# Reading a nanobody interface, mutation by mutation

The surface this nanobody covers combines a long loop, several strands and a spot on one helix. It belongs to UPF0225 protein SAMN06296378_1899 from Salinibacterium xinjiangense.

Target sequence: MKERARELKAFVGDEAARCPCRSGLRYGECCKPLHAGTSPAPTAERLMRSRFSAFATDDARYLLATWHSSTRPAGLTLDGTLRWTRLEILSRSRGGMLDNEGTVEFVAHFHSPDGRGSQRENSRFIRESGAWSYLDGVVE

Starting nanobody: QVQLVESGGGLVQPGRSLRLSCAASGYTVSRSQQAWYRQAPGKQRELVASISTDGKTNYADSVKGRFTISRDNGKNTVYLQMNSLKPEDTAVYYCNVLAGMYWGQGTQVTVSS

The two are predicted to dock like this:
């Protein structure tokens, strides 16, 4: 069951599958347009969900493109052995369509060869050139 | 649960060295990119150094030649060797893994006469 978690339960770009961000929508109707660049994220929460889905679909390019330039790494290698299983949004502060900054607190869950894992973070988001971008986070 | 514990900070005189450690549990660090960031009072957090899964490193221009990031997979630990420290290096230093998904609590480095 847990061997090669990515291979067993991986969601890999299937538009008909439920979106990894747990919005309740199919991927093609939720995060796919953001990943494809046809729609910008309208809120910090939508960006957070799309970045979680990008981790789940191994999309390093999307993660770098939505990263604030002041904190963006030069390159990015993701762990392809992770199976991201759930995103729980705990709280939000600002980050709406008319705001220029905001926070989203969440718990992200995954399975790995080491077993189950999770992390709670309160992520900061800020607009850069009109678009929402990920800045950094605080771990509780 | 993934936990990252930074250590090795402190107060030192200019020109001295410190070695920071980031010990991870609940996740094998060699599976993803690790990075060190720092945040000076009143400023945004900035990338200092990163190390990829295959061991390639990158550094901010301000620390290149003075700082070295490394990884000990047997200890599941990432290091930042900081030589020739300057007052401008004063900051809280944060370890980061899983491409920005996981941050440590930070360790204070103060460089002053």
């Amino acid at each position: 069951m847990k061997e090669r978690a990515r291979e067993l339960k991986a969601f890999v770009g299937d538009e008909a599958a439920r979106c990894p961000c747990r919005s309740g929508l199919r991927y093609g109707e939720c995060c796919k347009p953001l990943h494809a660049g046809t729609s910008p994220a309208p809120t910090a929460e939508r960006l957070m969900r799309s970045r979680f889905s990008a981790f789940a679909t191994d999309d390093a390019r999307y993660l770098l493109a939505t990263w604030h330039s002041s904190t963006r790494p030069a390159g990015l290698t993701l762990d392809g052995t992770l199976r991201w299983t759930r995103l729980e949004i705990l709280s939000r502060s600002r980050g709406g369509m008319l705001d220029n900054e905001g926070t989203v607190e969440f718990v992200a869950h995954f399975h790995s060869p080491d077993g189950r894992g999770s992390q709670r973070e309160n992520s900061r988001f800020i607009r850069e050139s009109g678009a929402w971008s990920y800045l950094d986070g605080v771990v509780e | 649960q993934v936990q990252l514990v930074e250590s090795g900070g402190g107060l030192v005189q200019p020109g001295r060295s410190l070695r920071l450690s980031c010990a991870a549990s609940g996740y094998t660090v060699s599976r993803s990119q690790q990075a060190w960031y720092r945040q000076a009072p009143g400023k945004q957090r900035e990338l200092v150094a990163s190390i990829s899964t295959d061991g390639k490193t990158n550094y901010a221009d301000s620390v290149k030649g003075r700082f070295t990031i490394s990884r000990d997979n047997g200890k599941n630990t990432v290091y930042l060797q900081m030589n020739s420290l300057k007052p401008e290096d004063t900051a809280v230093y944060y370890c980061n893994v899983l491409a920005g998904m996981y941050w440590g609590q930070g360790t204070q480095v103060t460089v002053s006469s």

All structures and binding changes here are a computational model's predictions, not laboratory observations. Numbering is sequential along each chain. Mutations are in the nanobody, and each trial is compared with the parent, the best design so far.

## Trial 1

Q: In CDR1, T28 hydrogen-bonds to target D114; in CDR3, L98 rests against target L82. What do T28K and L98R do together?

A: The variant is a far poorer predicted binder, with no reliable pose. Arginine may suit the nonpolar patch badly, but either mutation could be responsible.

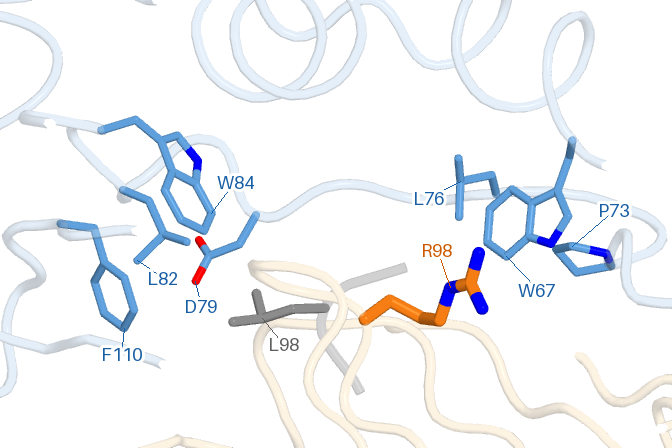
L98R overlaid on the parent's pose near target L82, W84 and F110, with the old side chain gray, the new one orange and target residues blue. Dashes in these pictures mark polar contacts in a single prediction; only those that persist from model to model count as bonds in the text.

## Trial 2

Q: R31 in CDR1 touches target D79 and P113 and forms a salt bridge with D114. How does R31K compare?

A: Predicted binding is about unchanged, and the parent stays. Lysine only grazes target D79 and T81, so the salt bridge seems dispensable here.

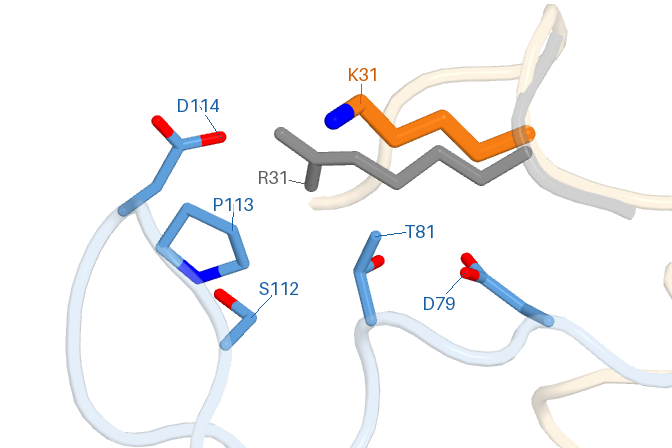
R31K beside target D79, T81 and D114.

## Trial 3

Q: The backbone of CDR3's G100 hydrogen-bonds to target Y134. What happens with G100K?

A: It is computed to be strongly unfavorable, leaving no dependable pose. The site may lack room for lysine, or need glycine's backbone flexibility.

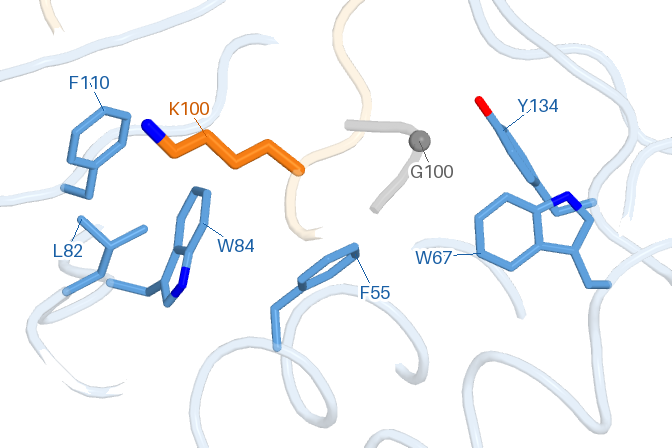
G100K overlaid on the parent's pose near target F55, W67 and Y134.

## Trial 4

Q: A99 lies against target F55 and L76, next to G100 and its bond to target Y134. What follows from A99V with G100T?

A: This is a much poorer predicted binder, without a trustworthy pose. Branched side chains may crowd the turn, though their effects cannot be separated.

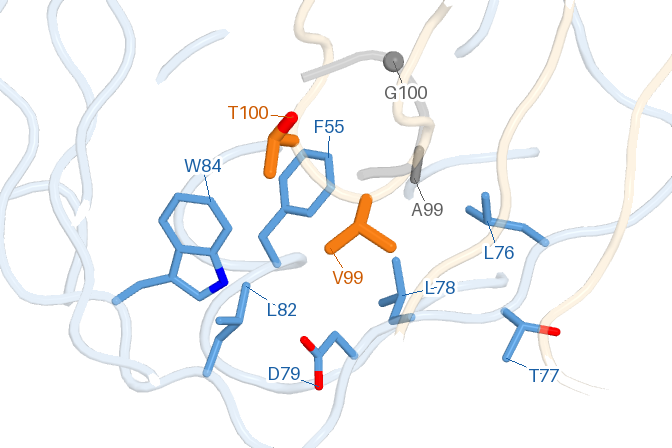
A99V and G100T overlaid on the parent's pose near target F55 and L76.

## Trial 5

Q: Y102 in CDR3 contacts target F110, S118 and Q119. What is the effect of Y102V?

A: The variant is a better predicted binder and becomes the parent. Valine touches only target Q119, so added contact is not the explanation; the bulky ring may fit awkwardly against this strand.

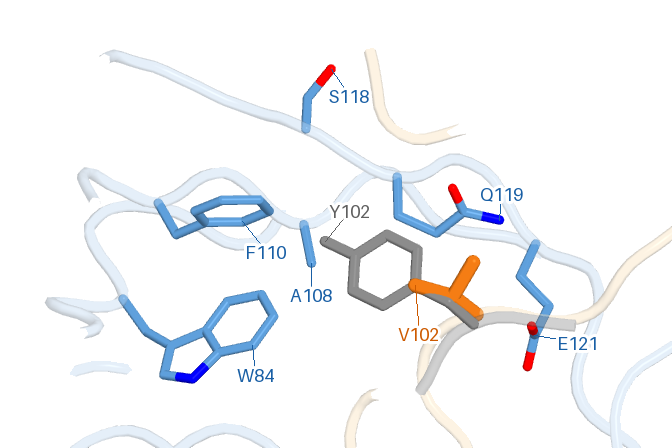
Y102V beside target F110, S118 and Q119.

## Trial 6

Q: R31 reaches target D79, P113 and D114, while V102 meets Q119. How do R31S and V102L fare?

A: The pair is computed to be unfavorable. Leucine still meets target Q119, and serine hydrogen-bonds only to D79. Lost reach and charge at 31 may contribute.

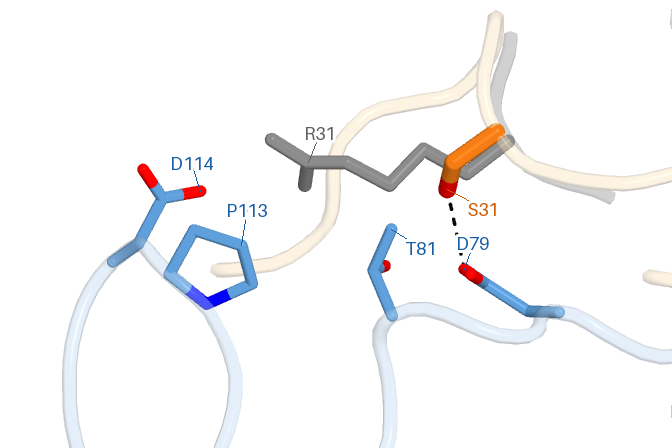
R31S beside target D79, P113 and D114.

## Trial 7

Q: R31 spans target D79 and D114, and N58 in CDR2 brushes target A74. What about R31L with N58L?

A: Together they give a far poorer predicted binder. L58 settles against target A74, but L31 only skims the loop, and nanobody V2 loses target F110 and S118. Leucine probably suits the acidic surroundings of 31 poorly.

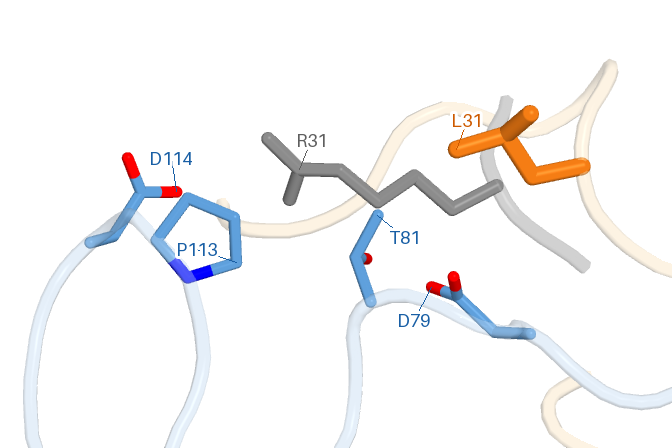
R31L among target D79, T81 and D114.

## Trial 8

Q: Q33 in CDR1 hydrogen-bonds to the backbone of target G75; L98 now lightly touches target F55, L82 and W84. What do Q33E and L98K bring?

A: They are computed to be highly unfavorable. E33 loses the hydrogen bond, and K98 lies against target P73 and L76. Either new charge may be costly to bury.

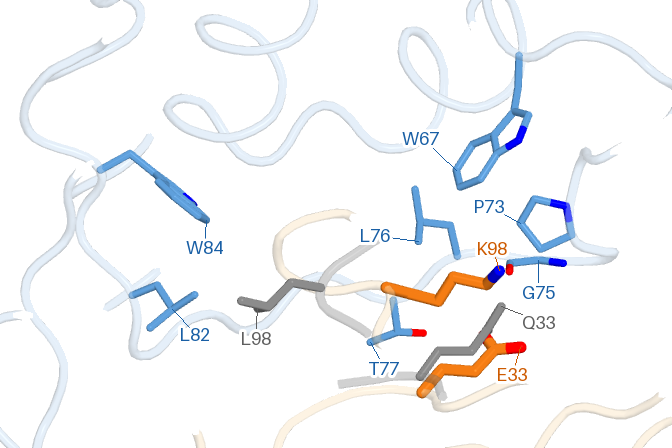
L98K and Q33E near target P73, G75 and L76.

## Trial 9

Q: K56 in CDR2 has no lasting target contact, and L98 skims target F55, L82 and W84. Where do K56R and L98M lead?

A: To a better predicted binder, with both carried forward. M98 nestles against target L82, W84 and F110, although G100 loses its bond to target Y134. R56 stays out of contact, so flexible, nonpolar methionine is the likelier contributor, though it is not tested alone.

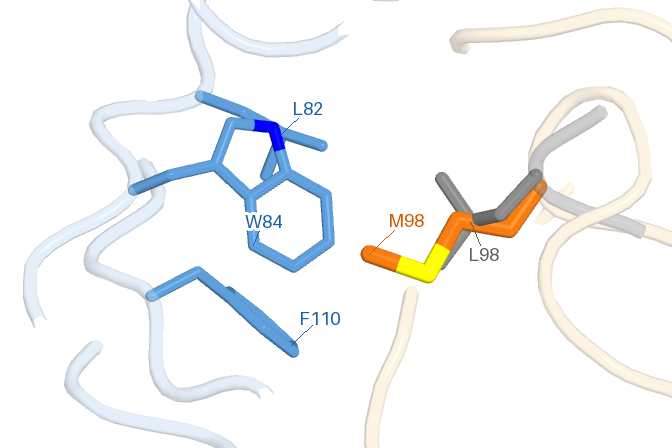
L98M beside target L82, W84 and F110.

## Trial 10

Q: A99 now contacts target L76 and L78, and CDR3's M101 meets target F55, W84 and F106. What comes of A99I with M101F?

A: The result is a much poorer predicted binder with no credible pose. Both residues remain nonpolar, suggesting trouble with size or shape at one or both sites.

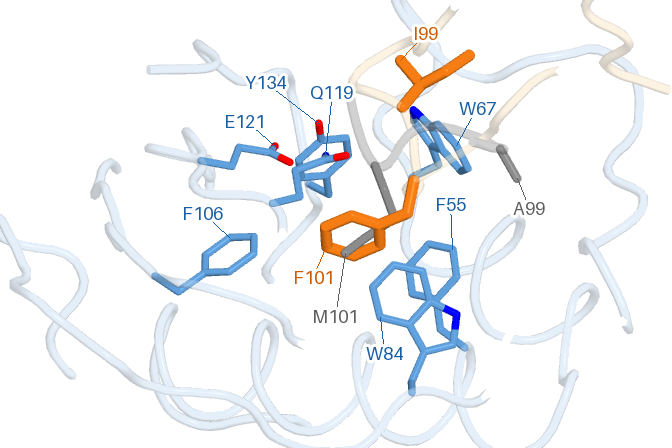
M101F and A99I overlaid on the parent's pose near target F55, W84 and F106.

## Trial 11

Q: R31 still contacts target D79, P113 and D114. What does R31A do alone?

A: It is computed to be strongly unfavorable. Alanine scarcely reaches target L78 and D79, and nanobody V2 and T28 lose contacts. Similar losses accompany the tolerated R31K, so the difference may lie in having a long, positive side chain near the aspartates.

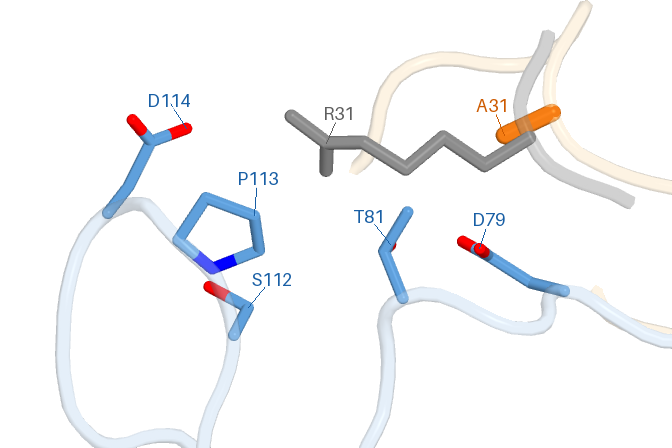
R31A near target D79, P113 and D114.

## Trial 12

Q: M98 touches target L82, W84 and F110, and V102 touches Q119. What if M98L and V102Y restore the starting residues?

A: The variant is a far poorer predicted binder. Target F110 passes from residue 98 to Y102, and nanobody S32 and A99 lose target D79 and L78, respectively. R56 remains, suggesting the earlier gains rest mainly on 98 and 102.

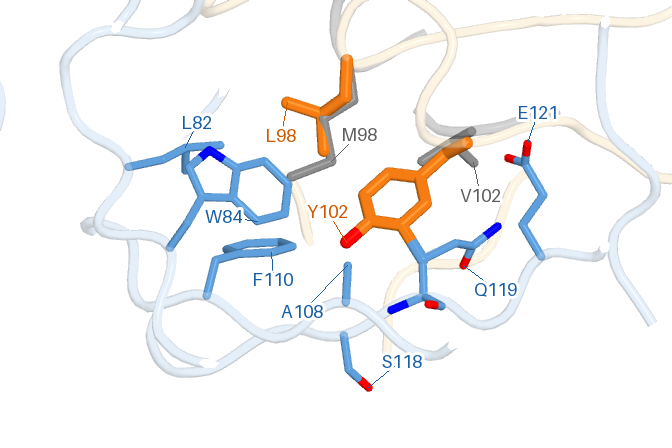
M98L and V102Y near target W84, F110 and Q119.

## Trial 13

Q: Q33 touches target L76 and hydrogen-bonds to the G75 and T77 backbones; V102 meets target Q119. How do Q33Y and V102K perform?

A: They are computed to be favorable, and both enter the parent. Y33 lies along target P73, G75, L76 and T77, keeping backbone bonds to T77. K102 retains target Q119 and hydrogen-bonds to the R120 backbone. The ring's breadth, lysine's reach or both may help.

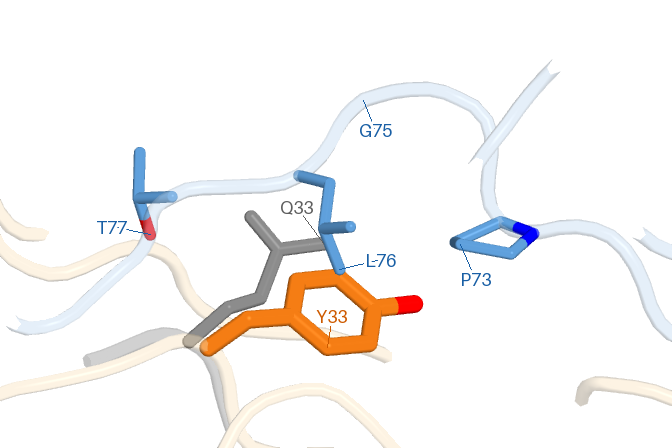
Q33Y beside target P73, G75, L76 and T77.

## Trial 14

Q: S52 in CDR2 now rests on target T77, while K102 engages target Q119 and R120. What results from S52T with K102Y?

A: A much poorer predicted binder. T52 hardly meets target T77, Y33 loses a bond there, and Y102 lacks the bond to target R120. This fits tyrosine being ill-suited to 102, but S52T may share the cost.

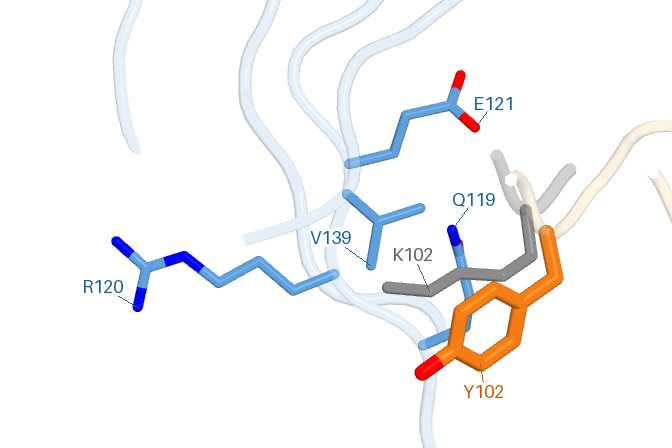
K102Y beside target Q119, R120 and E121.

## Trial 15

Q: In CDR1, Y27 hydrogen-bonds to target D79 and touches L82; S32 contacts target L78 and D79. What do Y27G and S32A change?

A: The pair is computed to be very unfavorable. A32 keeps its contacts, but G27 holds none. Nanobody S30 picks up target D79 and L82, while R31 loses a salt bridge to D79. Removing the ring may let CDR1 rearrange.

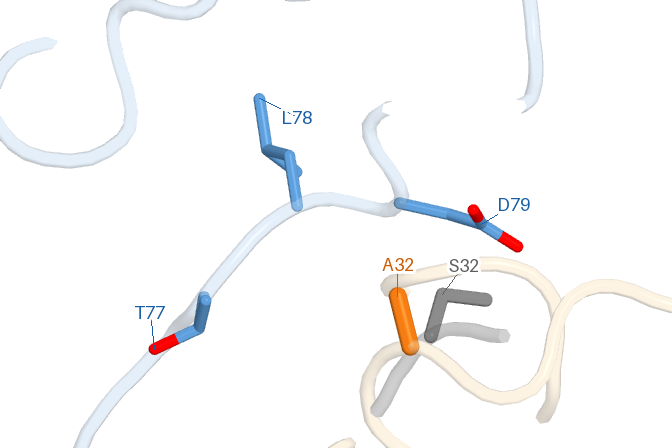
S32A beside target T77, L78 and D79.

## Trial 16

Q: M101 sits against target F55, W84 and F106, with a backbone bond to Q119; K102 engages target Q119 and R120. What is the outcome of M101R with K102Y?

A: This variant is a far poorer predicted binder, and its pose is uncertain. Burying arginine among aromatic rings could be costly, as could tyrosine's return.

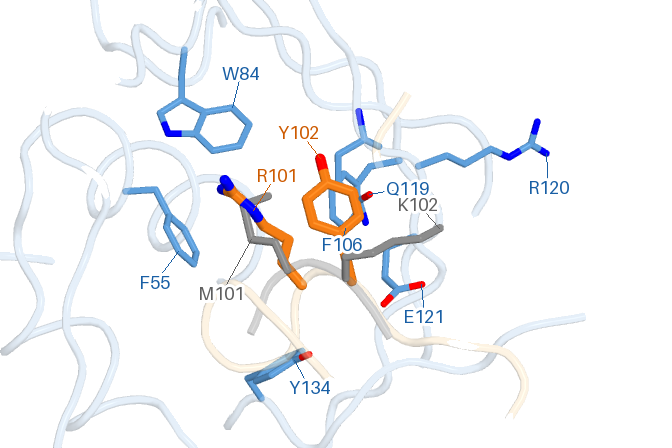
M101R and K102Y overlaid on the parent's pose near target F55, W84, Q119 and R120.

## What this target wants

The best design comes from trial 13. Carrying Q33Y, K56R, L98M and Y102K relative to the start, it is a far better predicted binder, with a confidently modelled interface.

Final nanobody: QVQLVESGGGLVQPGRSLRLSCAASGYTVSRSYQAWYRQAPGKQRELVASISTDGRTNYADSVKGRFTISRDNGKNTVYLQMNSLKPEDTAVYYCNVMAGMKWGQGTQVTVSS

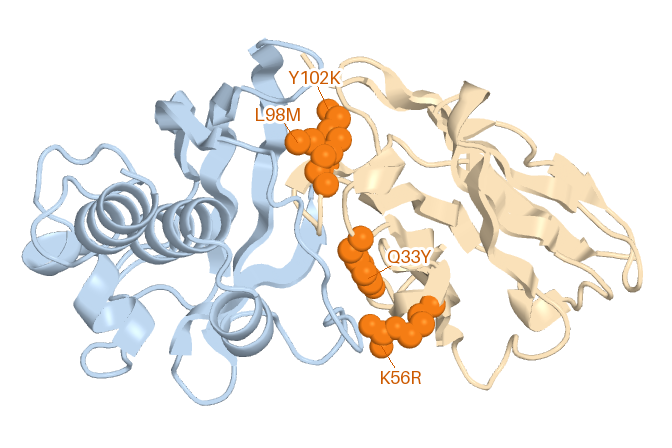
The final complex, with the target pale blue, the nanobody pale orange and side chains that differ from the start as orange spheres.

The predictions favor a compact, nonpolar CDR3 core: methionines at 98 and 101 against the target's aromatic patch of F55, W84, F106 and F110, with small A99 and G100 between them. At 102 they favor valine over tyrosine, and the best design places lysine there, reaching the target's R120 backbone.

In CDR1, they favor arginine or lysine at 31 near target D79 and D114, with Y27 and Y33 along the long loop. Framework residues V2, Y37, R45, L47 and W103 also line the interface, but are untested.

The choices to avoid are lysine at 100, alanine at 31 and tyrosine at 102. On the weaker evidence of paired mutations, the predictions also disfavor charge at 33, 98 or 101, extra bulk at 99 or 101, and losing the ring at 27.